Target, the mobilization protein BmgB from Acinetobacter: MAKTFRFTDEEEQALNEVALKLNRDLVKVGKKPLRDTEIFHEIVKQTLLDGLIEINRDGLIKIDTKK

Starting design, an 87-residue minibinder: SDKEVERIVNEVAAEVAELARGSPYRANIVDVFRELAKLLLLIAKRIARENGIDRISKANLRQIRIILRRLGNFVVDTFRERVMGIQ

This is the structural model for those sequences.
Amino acid sequence: MAKTFRFTDEEEQALNEVALKLNRDLVKVGKKPLRDTEIFHEIVKQTLLDGLIEINRDGLIKIDTKK
Amino acid sequence: SDKEVERIVNEVAAEVAELARGSPYRANIVDVFRELAKLLLLIAKRIARENGIDRISKANLRQIRIILRRLGNFVVDTFRERVMGIQ
Repeated sequence: MAKTFRFTDEEEQALNEVALKLNRDLVKVGKKPLRDTEIFHEIVKQTLLDGLIEINRDGLIKIDTKK
Repeated sequence: SDKEVERIVNEVAAEVAELARGSPYRANIVDVFRELAKLLLLIAKRIARENGIDRISKANLRQIRIILRRLGNFVVDTFRERVMGIQ
């Protein structure tokens, strides 16, 4: 992700909670935890197909502002 | 509005719970989905505000529902493949 993208404190907390809850079960069964960047990349991947969020060349996420 | 988005999250969470019916991880799957949805919506709302958009249109609500369903499928598939070892 480009250095110009930053999470707010609230967004970072939400990402930490996703990672904590998901990785808790992965660790219980002896599997490698997902990195925060892997979780974020999945969000980006799932949003690109419908144009709600677009990636520009700087790696920024942008909501589609047109109807 | 926030209430319309919350209703969509609850509806998709119910769909995720149905996809995970019979799984010993059903509650965990739904819990992870809700946190992931919260993260998506926090990012989406902030980006909208930065672009001067205060209201989510009905077209955006449809798009949010589709994306939330895909996030739900991602969580279910992650538990199946990585936690339970099912392919």

The starting design lay against the target with its second and third helices. Binder V32, L36, L39 and L71 covered a hydrophobic patch formed by target L15, V18, L22 and I43. Around it, salt bridges joined binder D31 and E35 to target K21, binder R46 to target E11, and binder R70 to target D50. All structures and binding outcomes here were computed, not measured. Residues below belong to the binder unless marked as the target's.

## Trial 1: L42M

L42, in helix 2, rested against target E10 and E11. Set against the starting design, the L42M variant was a weaker predicted binder. It could not be placed reliably on the target, so no contacts explained the loss.

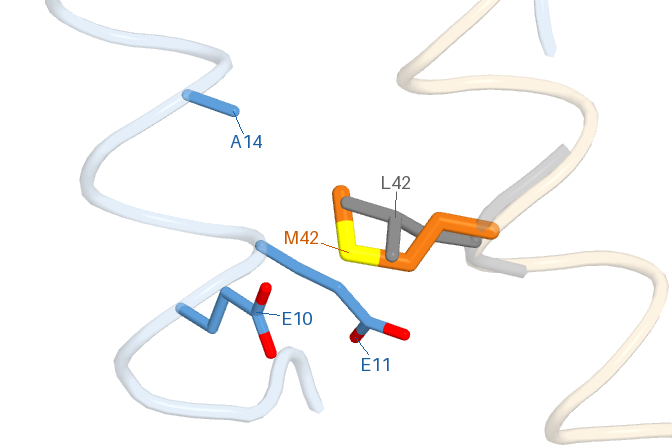
L42M near target E10, E11 and A14, with the old side chain gray, the new one orange and target residues blue. Throughout, dashed lines are the polar contacts of just the one model drawn; a bond that most other predictions lack is treated as absent in the text.

## Trial 2: R46I and R70V

These arginines paired with target E11 and D50, respectively. With both replaced, the binder ended up binding far worse in the prediction, and its placement was uncertain. Losing the charge pairs was a plausible cause, though their shares could not be separated.

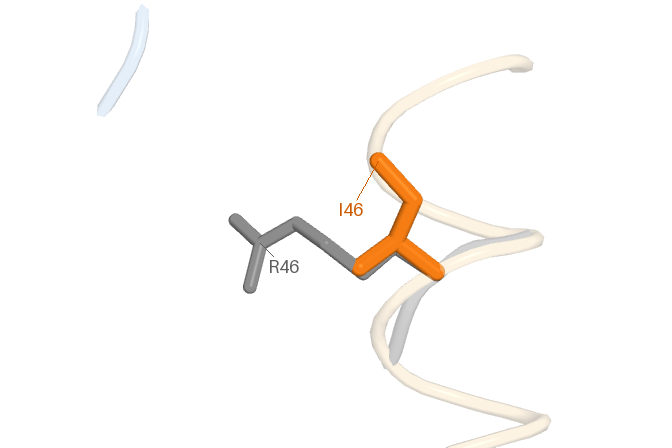
R46I, with the old binder laid onto the new pose and no target residue near enough to draw.

## Trial 3: R70L and F79L

In helix 3, R70 touched target Q46, L49 and D50, while F79 lay on target L22 and D25. The variant was expected to bind far less tightly than the starting design. No dependable pose emerged; the leucines may have lacked the needed charge, ring surface or both.

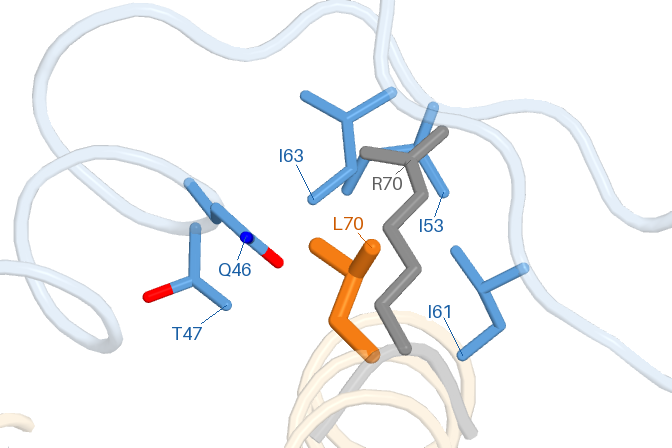
R70L near target Q46, T47 and I53, with the old binder laid onto the new pose.

## Trial 4: L42H and R82M

L42 met target E10 and E11, and R82 leaned on target L26 and L34. The bottom line was much poorer predicted binding. The pose was too uncertain to show why, and the start remained the working design.

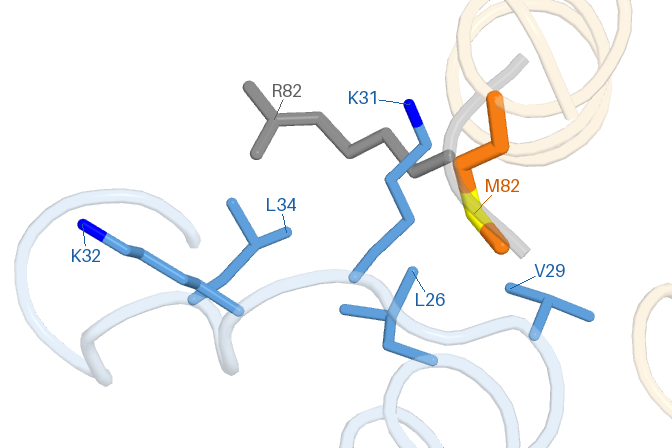
R82M near target L26, V29 and L34.

## Trial 5: D77R and F79Y

D77, in helix 3, had no steady partner, and F79 touched target L22 and D25. With these substitutions, modelled binding came out stronger, and both were kept. Y79 held its contacts and added a hydrogen bond to target D25, R77 grazed target E42, and binder I43 reached target F7. The new hydroxyl or the charge reversal near an acidic residue could have helped.

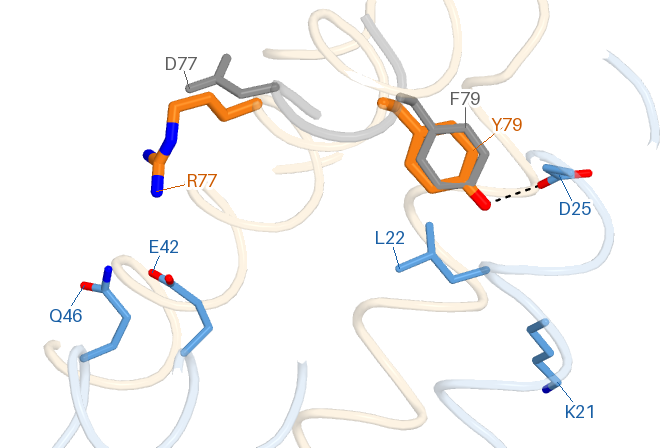
F79Y and D77R with target L22, D25, E42 and Q46.

## Trial 6: E35A and Q63N

E35, in helix 2, touched target E17 and V18 and formed a salt bridge with target K21; Q63 only brushed target I61. The pair was expected to leave affinity about intact and was not kept. A35 retained the packing, N63 met target I63, and R46 lost a hydrogen bond to the backbone of target R6. The E35 salt bridge appeared dispensable.

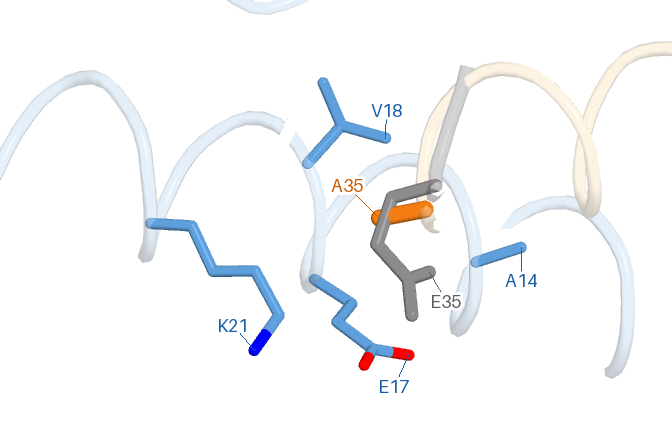
E35A beside target E17, V18 and K21.

## Trial 7: E35A and L39F

E35 still paired with target K21, and L39, one turn along, sat among target E11, A14, L15 and I43. Set against the working design, this variant was a stronger predicted binder and replaced it. The pose shifted, A35 touched target V18 and K21, and F39 added target F7 and F40 to leucine's contacts. The ring probably filled an aromatic pocket better, although L39F was never tried alone.

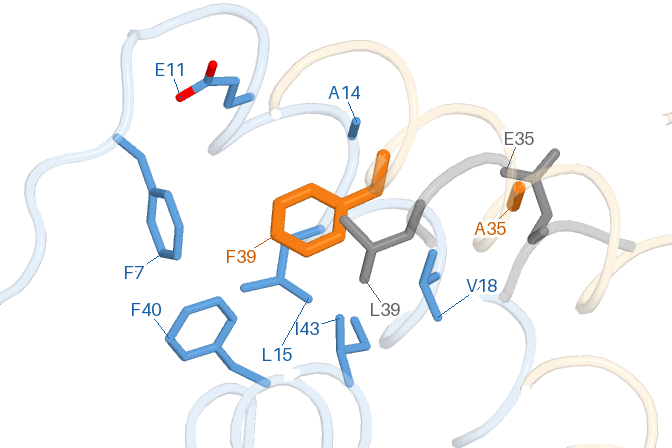
L39F and E35A with target F7, L15, V18, K21 and F40.

## Trial 8: R62K and R77Y

R62, in helix 3, had no regular contact, while R77 now formed a salt bridge with target E42. As for this pair, the binder ended up binding worse in the model, so both were dropped. Neither new residue held a contact, the pose moved, and L71 left target Q46. The lost charge pair may have been responsible.

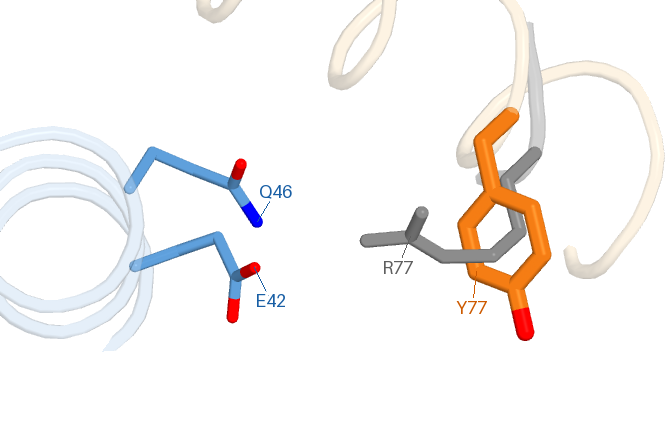
R77Y near target E42 and Q46.

## Trial 9: A44I and T78F

A44, in helix 2, made no steady contact; T78, in helix 3, touched target L22. The variant was predicted to bind more tightly and became the working design. F78 spread over target L22, L26 and L34, while I44 found no partner here. R77 traded its salt bridge for a hydrogen bond to target Q46. Covering the leucines was a likely benefit, but I44 could also have contributed.

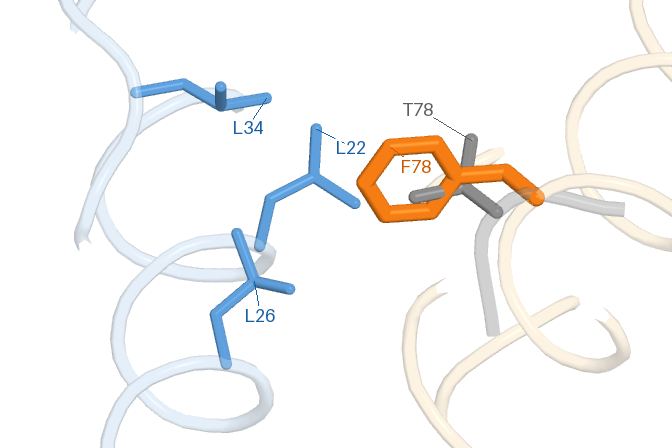
T78F against target L22, L26 and L34.

## Trial 10: L36F and R46V

L36, in helix 2, lay on target V18 and I43. R46 touched target T8, paired with target E11 and hydrogen-bonded to the backbone of target R6. The bottom line was far poorer computed binding, and neither was kept. F36 additionally reached target L22 and I39, but V46 scarcely met target E11. Lost polar anchoring, crowding by the ring or both could explain it.

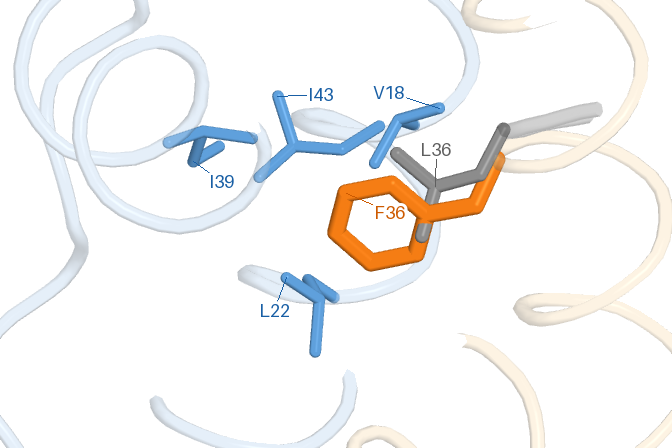
L36F among target V18, L22, I39 and I43.

## Trial 11: D31E and R82N

D31, in helix 2, paired with target K21, and R82 now only skimmed target L26 and K31. With both changed, predicted binding came out about equal, and the working design stood. E31 touched target K21 without the salt bridge, and N82 stayed in marginal contact, suggesting that neither original side chain was essential.

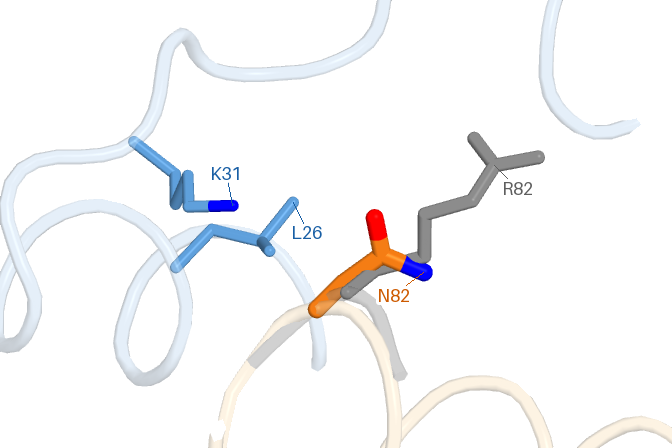
R82N near target L26 and K31.

## Trial 12: A59E and V83I

In helix 3, A59 had no consistent contact and V83 touched target V29. These substitutions were expected to leave affinity roughly unchanged and were set aside. E59 stayed free, while I83 added target D25 and L26. Extra packing at this edge seemed to matter little.

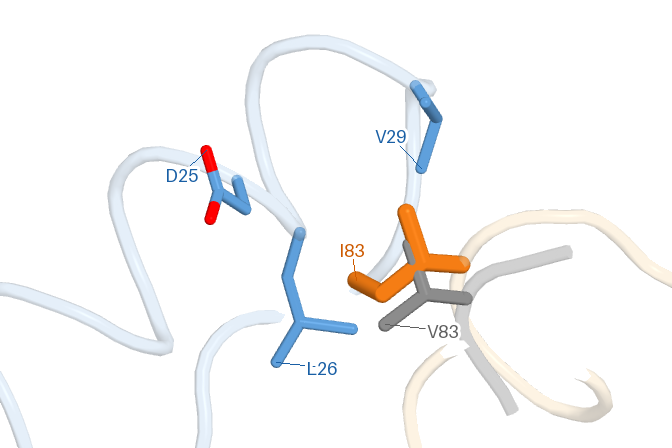
V83I beside target D25, L26 and V29.

## Trial 13: I66R and F78R

I66, in helix 3, lacked a steady partner, and F78 covered target L22, L26 and L34. The variant was predicted to bind far less tightly and was discarded. R66 found no partner, R78 left the leucines to pair with target E42, and D31 lost its salt bridge. A charge pair probably could not replace the hydrophobic cover, though R66 may have shared the blame.

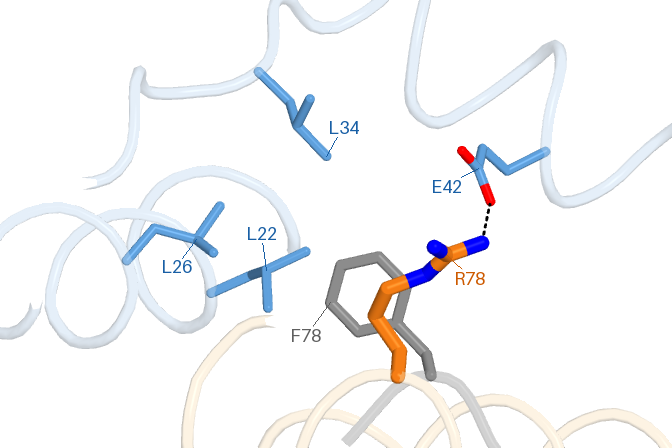
F78R with target L22, L26, L34 and E42.

## Trial 14: Y25V

Y25, in the loop before helix 2, lightly touched target D25 and V29. Set against the working design, the Y25V variant was a roughly equivalent predicted binder and was not adopted. V25 made no lasting contact, so the ring had apparently contributed little.

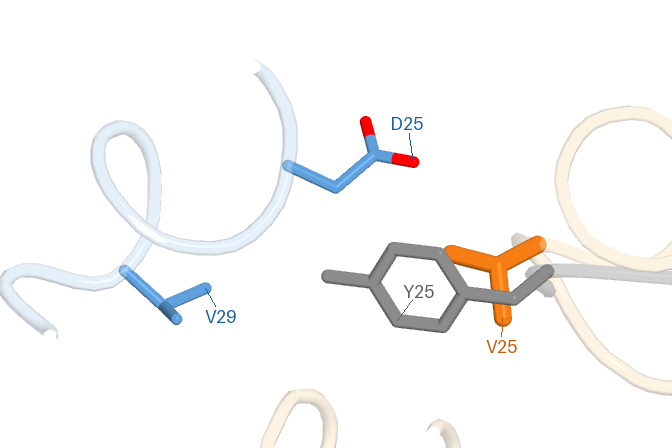
Y25V near target D25 and V29.

## Trial 15: L36A

L36 pressed against target V18 and I43. As for L36A, the binder ended up binding better in the prediction, and the substitution was carried forward. A36 touched only target V18, while Q63 gained contact with target I63. A smaller side chain may have let the helices settle closer, although the contacts alone did not establish this.

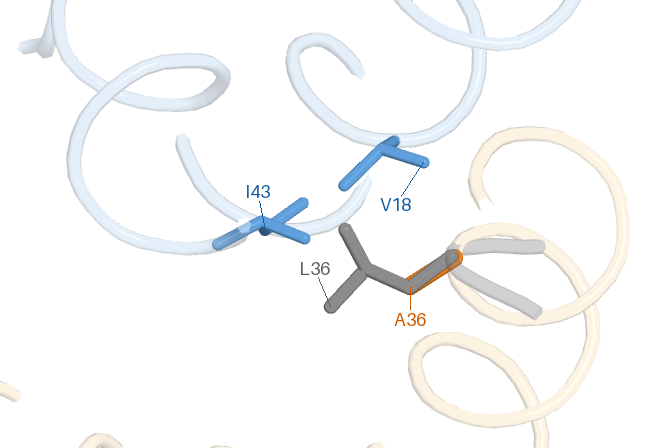
L36A facing target V18 and I43.

## Trial 16: I44M and Q63F

I44 now touched target L48, and Q63 rested on target I63. The pair was expected to leave affinity about intact and was not kept. F63 extended to target L52 and I53, but M44 lost its contact, I67 left target I53 and Y25 left target D25. Gains and losses may have cancelled.

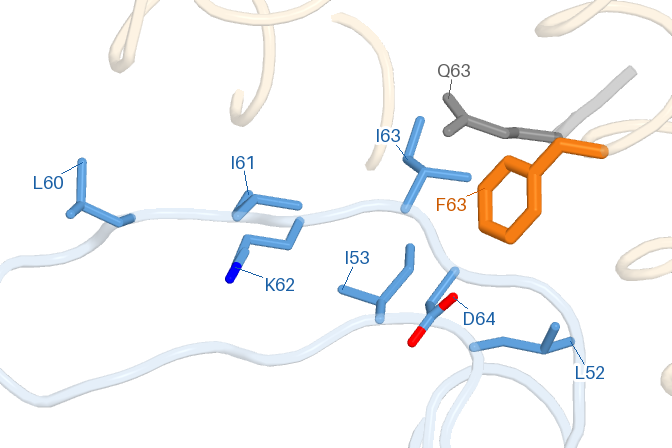
Q63F near target L52, I53 and I63.

## The final design

The best design came from trial 15: SDKEVERIVNEVAAEVAELARGSPYRANIVDVFRAAAKFLLLIIKRIARENGIDRISKANLRQIRIILRRLGNFVVRFYRERVMGIQ

It carried E35A, L36A, L39F, A44I, D77R, T78F and F79Y. Its interface was confidently modelled, and its predicted binding was far better than the start's.

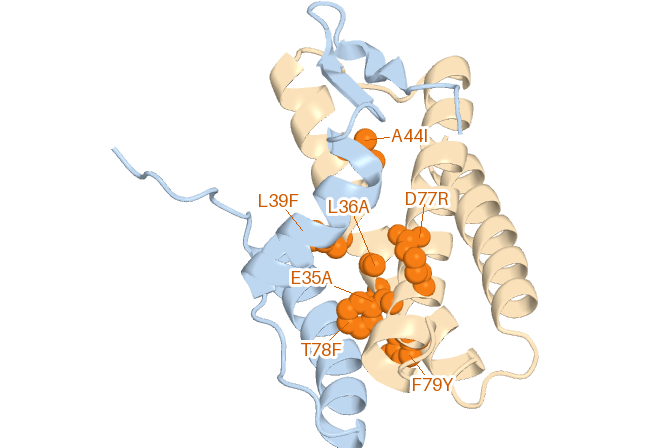
The final complex, with the target pale blue, the binder pale orange and side chains that differ from the start as orange spheres.

## What the predictions favored

The predictions favored aromatic rings on the target's hydrophobic patches: F39 beside target F7 and F40, F78 over target L22, L26 and L34, and Y79 on target L22 with a hydrogen bond to target D25. Each arrived with a second substitution, so its individual role remained an inference. Only the preference for a small alanine at 36 came from an isolated gain.

Around this core, the better designs kept L42 against target E10 and E11, R46 paired with target E11, R70 on helix 3, and R77 near target E42 and Q46. Positions 25, 31, 35, 63 and 83 tolerated change. The predictions argued against methionine at 42 and, from paired substitutions only, against replacing those arginines with uncharged residues, enlarging position 36 or putting a charge at 78.